# Side-chain replacements in a minibinder against a putative pre-16S rRNA nuclease

The starting design is a 67-residue minibinder that lays two helices against its target, a putative pre-16S rRNA nuclease from Bacillota. Every verdict on binding here, like every structure, comes from computation rather than measurement.

Target: MVIIAIDYGDKRIGVAKSDPLGLLAHGVTTIEWNSDINRPLDILEGIIDEYKASGIVVGLPLNMDDSEGEKAMQVRTFASMLKERCKLPVILFDERLSTVEAHDIMHMQGKKTGKDKKRVDMVAACVILQSYLDEMNKKKK

Starting design: DIKEIIKYIYEYLKEFKDEYFEAMYALANNEDDDDKEDLKIIIKLLKILLKILEKKLKKLKKIQKEQ

Backbone model:
């Protein structure tokens, strides 16, 4: 069972996948886009088909006081579009369930300007997915 | 098989540790402030991922020892 995890951003979308046993997160790619949301959705559909994914996890950047900012609302809209396109379960993973340090790092907007910015997004997607997998494995046992 | 899972995680940890040290080396040899900031973020995220995986490995080794 392969799970795809997504770190949504308005310029770049980081993508990670699980192994078939749902144990470890692996980086896949980072999708650059500008204004046409259909382009990253098309690419994601291809990735989902290639890896035969059975579920999708999208990081949800809630504020620490449980409120939602503009970014969280954009994520919810994106997740709804993705669910409609792929007809797969789309789970919003509360990024606060990762460590506080990881959450703060993933919420650094506009700081990724160098040549490694795509790699940052991909590794962030790995952190999201690994946190999700560990939470799900706890519940199974 | 728990032995195979432990071996799989161990090999994966090695790959992330190599990536972590490569990022540390690149940071030390980089002069571009924007590139340095990206590398600092990558290093921090890799540390977190390594911590998560090492905790998972430790738990699995405890279970293996109790068998």
């Amino acid at each position: 069972m392969v799970i795809i995890a997504i770190d949504y951003g308005d310029k770049r979308i980081g993508v990670a996948k699980s192994d078939p046993l749902g144990l470890l997160a692996h980086g896949v790619t980072t999708i650059e886009w500008n204004s046409d949301i259909n382009r990253p959705l098309d690419i994601l559909e291809g990735i989902i088909d290639e890896y035969k994914a059975s579920g999708i996890v999208v990081g949800l950047p809630l504020n620490m006081d449980d409120s939602e900012g503009e970014k969280a609302m954009q994520v919810r809209t994106f997740a709804s579009m993705l669910k409609e396109r792929c007809k797969l379960p789309v789970i919003l993973f509360d990024e606060r369930l990762s460590t506080v340090e990881a959450h703060d790092i993933m919420h650094m907007q506009g700081k990724k300007t160098g040549k490694d910015k795509k790699r940052v997004d991909m590794v962030a997607a790995c952190v999201i997915l690994q946190s999700y997998l560990d939470e799900m494995n706890k519940k199974k046992k | 098989d728990i032995k195979e899972i432990i071996k799989y995680i161990y090999e994966y940890l090695k790959e992330f540790k190599d990536e972590y040290f490569e990022a540390m080396y690149a940071l030390a040899n980089n002069e571009d402030d924007d590139d340095k900031e990206d590398l600092k973020i990558i290093i921090k995220l890799l540390k977190i991922l390594l911590k998560i995986l090492e905790k998972k490995l430790k738990k699995l080794k405890k279970i293996q020892k109790e068998q």

On the binder's first helix, Ile5, Tyr8, Ile9 and Tyr12 cover a target loop and strand around Leu23 to His26. The second helix runs from the target loop at Thr113 to Lys115, across helices bearing Ile105 and Val120, to target Asp134. Each candidate is made from, and compared with, the parent sequence, meaning the best design so far.

## L45K and L53Q

Would L45K with L53Q hurt the binder's grip on the target?

Prediction: Yes, it would greatly weaken binding. Binder Leu45 sits among target Ile105, Val123, Ala124 and Val127, while binder Leu53 rests on target Gln130. The candidate cannot be placed reliably on the target. Burying a charge in a hydrophobic patch is a likely cause, though the two replacements are not separated.

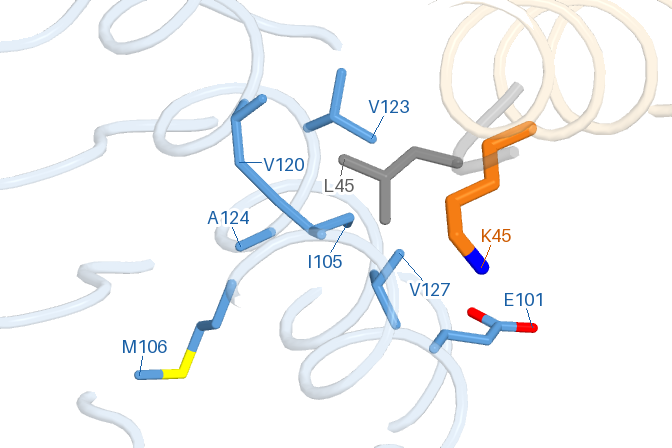
L45K, with the old side chain gray, the new one orange and target residues blue, including Ile105, Val123, Ala124 and Val127. In every panel, a dashed line is a polar contact in that particular model; only those that persist from model to model count as bonds in the text.

## D38L

Does D38L do anything to binding at all?

Prediction: Yes, it weakens it sharply. Binder Asp38 hydrogen-bonds to the backbone of target Gly114, Asp116 and Lys117, where a loop enters a helix. Leucine's side chain cannot make such bonds, which may be why no dependable binding position emerges.

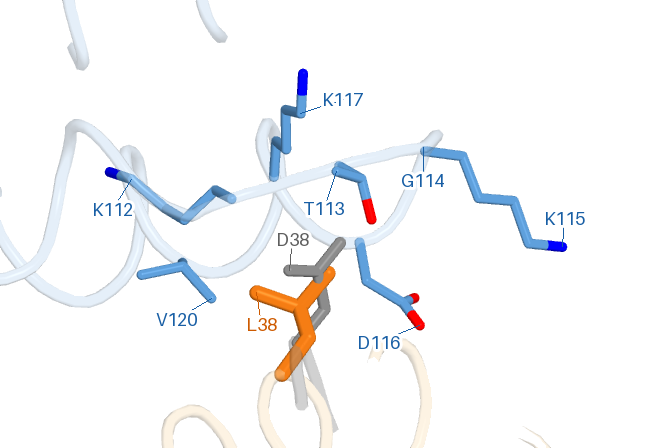
D38L beside target Gly114, Asp116, Lys117 and Val120.

## E37F

Does E37F favour or disfavour binding?

Prediction: It does neither. Binder Glu37 has no consistent partner, whereas phenylalanine touches target Met108 and Lys111. These loop residues may be too exposed or mobile to reward the added contact.

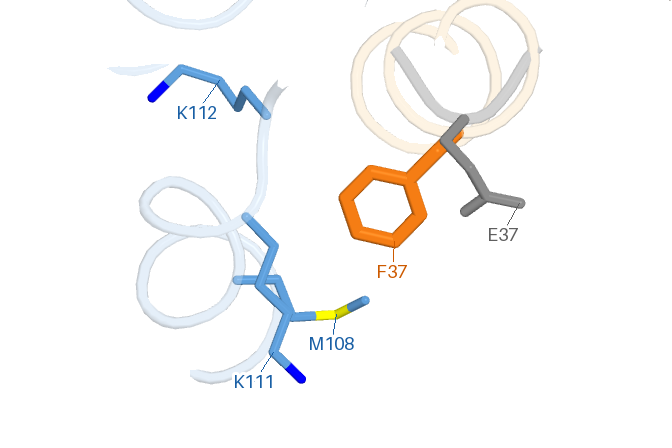
E37F near target Met108, Lys111 and Lys112.

## D35W

Will the target be bound less tightly after D35W?

Prediction: No, about equally tightly. Binder Asp35 hydrogen-bonds to the backbone of target Lys115. Tryptophan instead leans on target Lys115 and Asp116, and binder Asp34 loses its hydrogen bond to target Thr113. New packing may offset the lost bonds. The starting design remains the parent sequence.

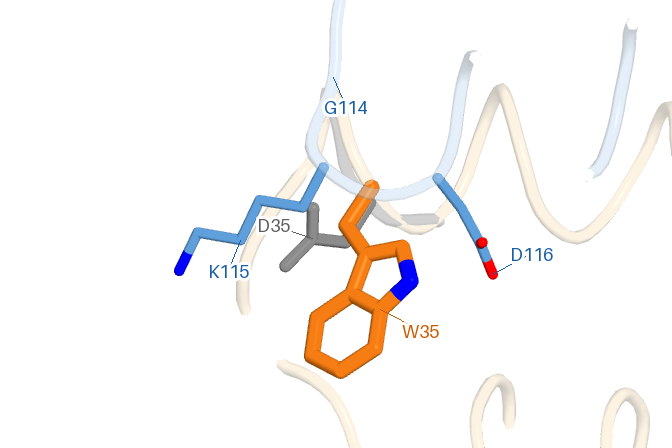
D35W beside target Gly114, Lys115 and Asp116.

## Y12H

How does Y12H compare with the parent sequence in affinity?

Prediction: It outperforms it. Binder Tyr12 lies against target Leu24, Ala25 and His26, hydrogen-bonding to the backbone of the latter two. Histidine keeps the Ala25 bond and the packing against Leu24 and His26, while binder Tyr8 gains contact with target Leu23. The smaller polar ring perhaps lets the helix settle better along the strand. Y12H is carried forward.

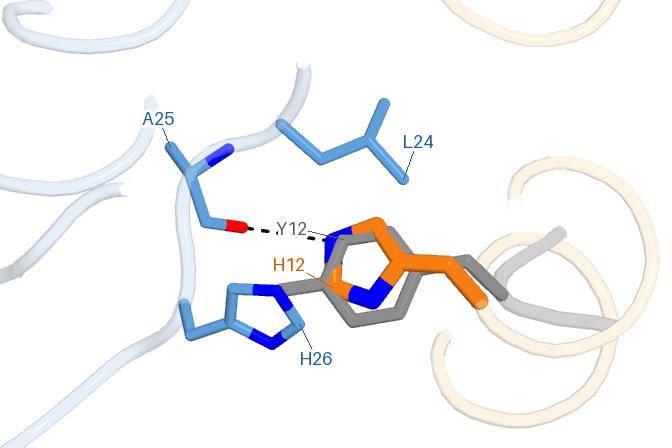
Y12H against target Leu24, Ala25 and His26.

## D38Q and K56H

Is D38Q with K56H an upgrade for binding?

Prediction: No, it is a steep downgrade. In the parent sequence, binder Asp38 holds the target backbone and binder Lys56 forms a salt bridge with target Asp134. The candidate has no trustworthy bound arrangement. Either replacement could be responsible, although D38L also suggests that the short, charged aspartate is hard to replace.

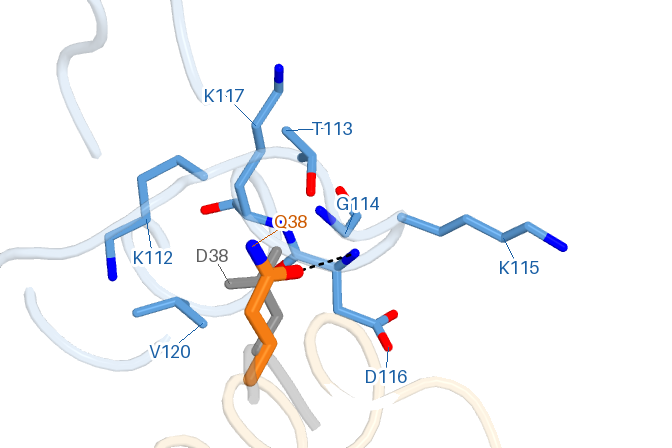
D38Q beside target Lys112, Gly114, Asp116 and Lys117.

## K51V

Would K51V loosen the binder's grip?

Prediction: No, binding should hold steady. Binder Lys51 forms a salt bridge with target Glu101, and valine finds no lasting contact. The bridge may be worth little, or a new one between binder Asp35 and target Lys115 may compensate. The parent sequence keeps lysine.

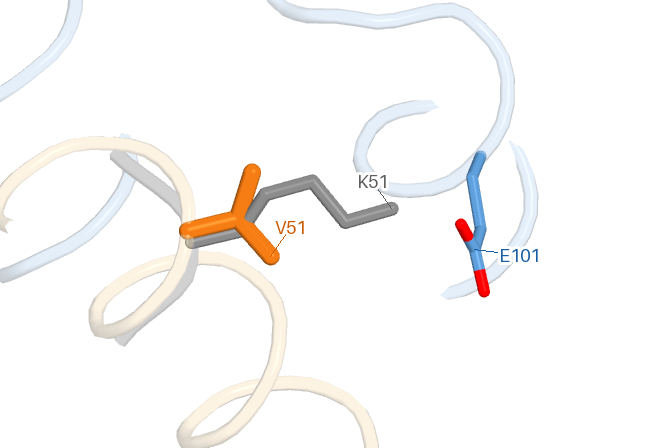
K51V near target Glu101.

## H12L and D34T

Do H12L and D34T together change binding at all?

Prediction: Yes, they weaken it severely. Binder His12 hydrogen-bonds to the backbone of target Ala25, and binder Asp34 to target Thr113. With both replaced, the binder's placement becomes uncertain. Leucine lacks the bonding group that tyrosine and histidine each offer, a plausible explanation that this pair cannot establish.

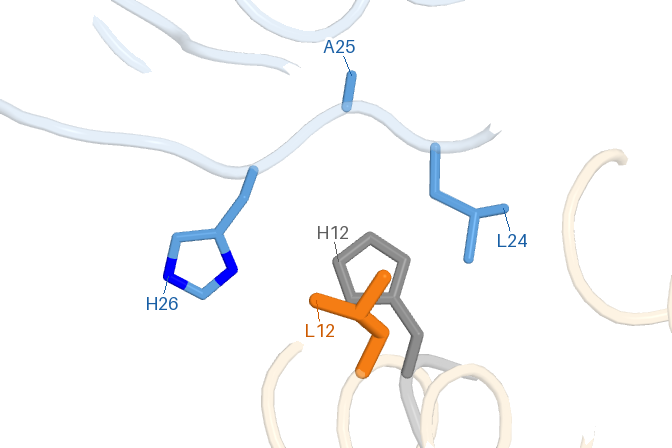
H12L against target Leu24, Ala25 and His26.

## K51L

Is binding favoured or disfavoured by K51L?

Prediction: Neither. Like valine, leucine gives up the salt bridge to target Glu101 and finds no regular partner. This time no bridge appears elsewhere, suggesting that binder Lys51 contributes little, as is common for charge pairs exposed to water.

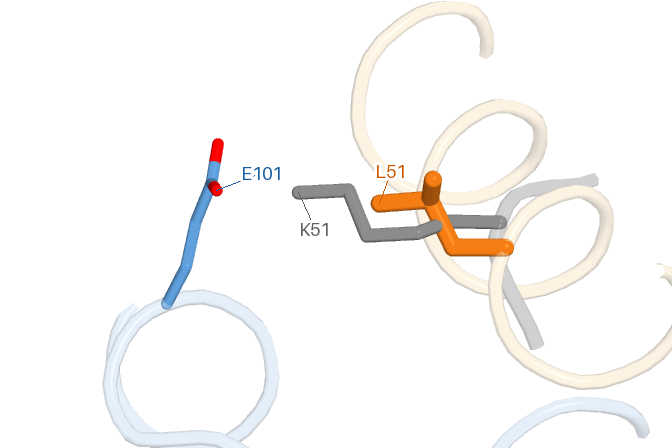
K51L near target Glu101.

## L45V

Will the target be held less tightly after L45V?

Prediction: Yes, far less tightly. Binder Leu45 reaches target Ile105, Val123, Ala124 and Val127, but with valine no convincing complex forms. Valine is still hydrophobic, so its shorter reach or its poorer fit in a helix probably matters.

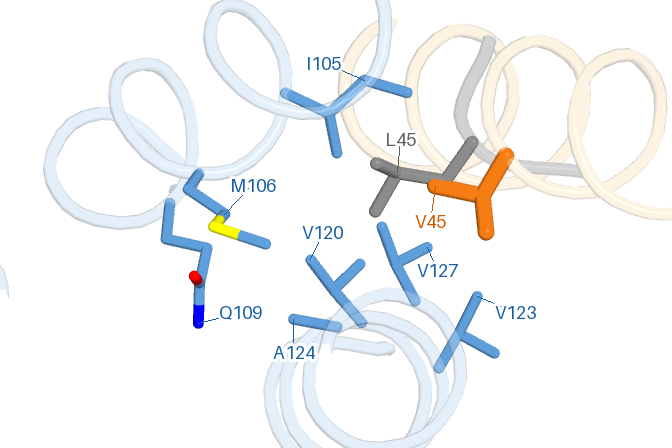
L45V among target Ile105, Val123, Ala124 and Val127.

## A26R

How does the affinity of A26R measure up to the parent sequence?

Prediction: It comes out ahead. Binder Ala26 makes no sustained contact, whereas arginine reaches target Asp116 to form a salt bridge, despite the like charge of target Arg119 nearby. Bridges also appear from binder Glu19 to target Arg119 and from binder Asp35 to target Lys115. Better charge pairing probably outweighs the repulsion. A26R joins Y12H in the parent sequence.

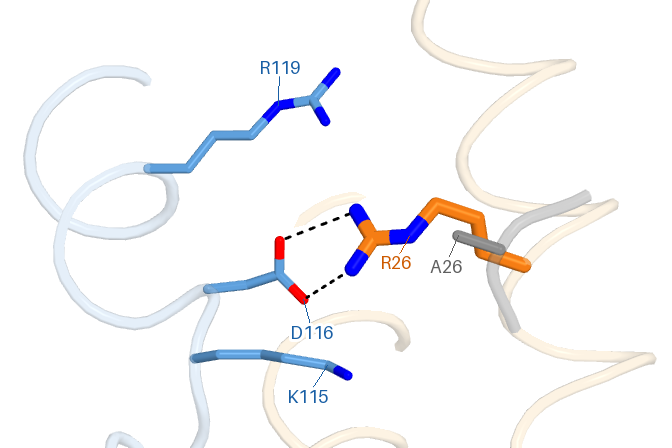
A26R near target Lys115, Asp116 and Arg119.

## I9V and I63E

Is I9V with I63E an upgrade for binding?

Prediction: Yes, it is an upgrade. Valine at binder position 9 touches target Leu24, as isoleucine does. Binder position 63, previously unengaged, gains a salt bridge to target Lys141. That is the more visible change, but neither replacement can be credited alone. Both are carried forward.

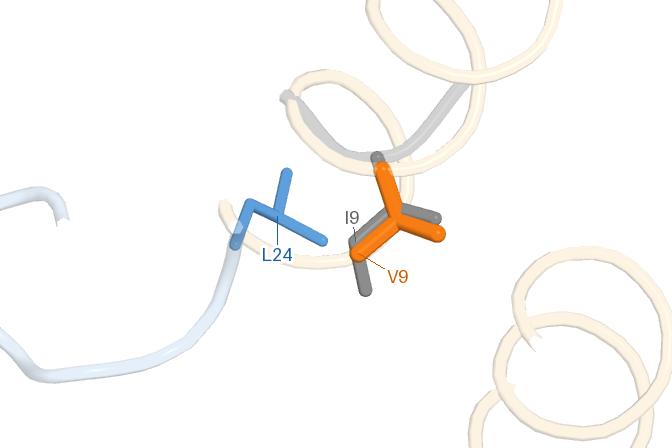
I9V against target Leu24.

## I42L

Would I42L hurt the binder's hold on the target?

Prediction: No, it would improve it. Binder Ile42 contacts target Asp116, Arg119 and Val120, and leucine extends that reach to Val123. Binder Arg26 is no longer close to target Arg119, though binder Asp38 loses its packing with target Gly114 and its backbone bond to target Asp116. Leucine branches farther from the backbone, which may suit this surface better. I42L is kept.

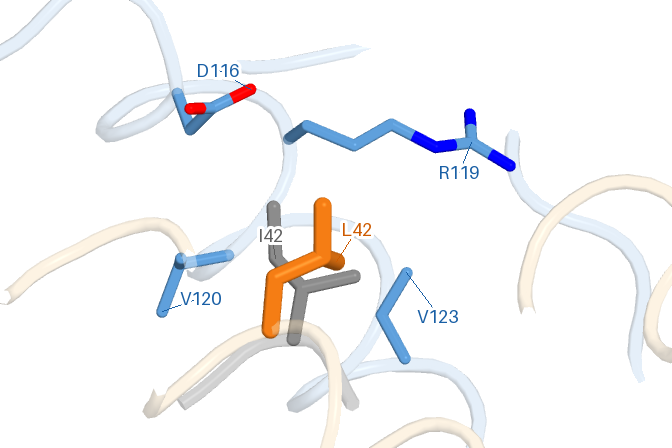
I42L among target Asp116, Arg119, Val120 and Val123.

## D34G and I52R

Do D34G and I52R do anything to binding?

Prediction: Not really, the pair is neutral. Binder Asp34 by now has no stable contact, and glycine makes none. Binder Ile52 only grazes the target, whereas arginine hydrogen-bonds to target Ser131 and forms a salt bridge with target Asp134. These bonds may add little, or glycine's flexibility may cancel a gain. Neither replacement is kept.

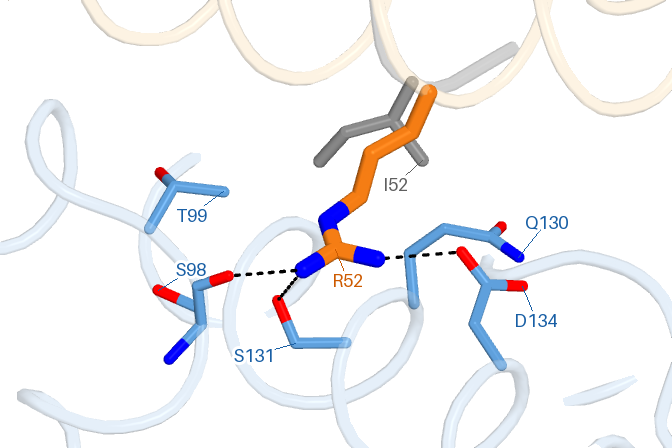
I52R near target Gln130, Ser131 and Asp134.

## K44R

Does K44R work for or against binding?

Prediction: It does neither. Lysine and arginine both lie against target Ile105, probably through the hydrocarbon stem they have in common. The binder keeps Lys44.

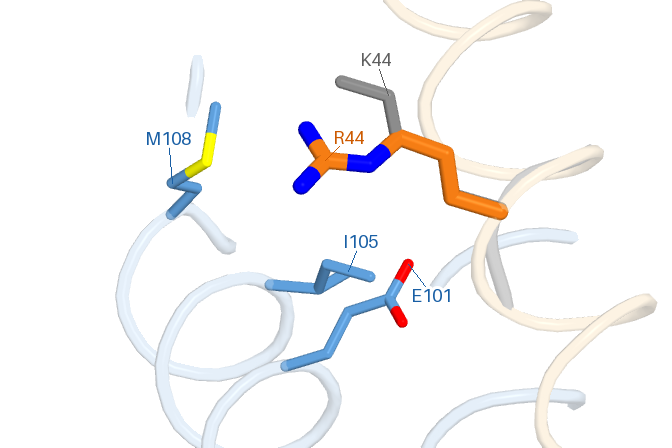
K44R near target Glu101, Ile105 and Met108.

## I5K

Will the target be bound less tightly after I5K?

Prediction: No, about as tightly. Lysine preserves the contact of binder Ile5 with target Leu23, perhaps leaving its charge in water. Binder Lys56 also meets that leucine, and binder Asp38 gains a backbone bond to target Lys112, without net benefit. I5K is not kept.

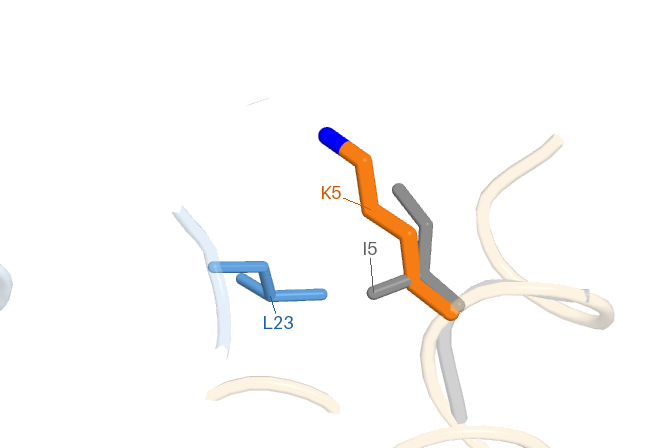
I5K against target Leu23.

## The resulting design

The best design carries I9V, Y12H, A26R, I42L and I63E. It is predicted to bind far better than the start, with a confidently modelled interface.

Final design: DIKEIIKYVYEHLKEFKDEYFEAMYRLANNEDDDDKEDLKILIKLLKILLKILEKKLKKLKKEQKEQ

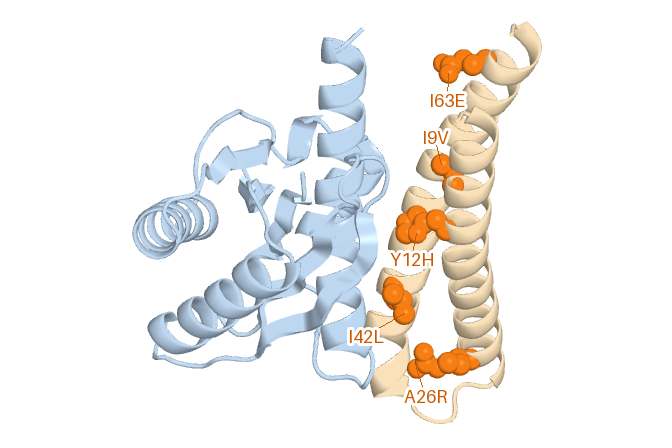
The whole final complex, with the target pale blue, the binder pale orange and side chains that differ from the start as orange spheres.

## What does this target want from a binder?

On the binder's second helix, the predictions favour leucines at 42 and 45, facing the hydrophobic surface around target Ile105, Val120, Val123 and Ala124. They also favour aspartate at 38, bonding to the target backbone near Gly114.

On the first helix, they favour a hydrogen-bonding ring at 12, histidine over tyrosine, and arginine at 26 to pair with target Asp116. Binder Val9 and Glu63 are favoured as a pair. Binder positions 5, 35, 37, 44 and 51 tolerate the replacements tried, and extra contacts there bring no predicted gain.

The predictions argue against shortening binder Leu45 to valine or making Asp38 a leucine. Lysine at 45, glutamine at 38 and leucine at 12 also look risky, although each is seen only alongside another replacement.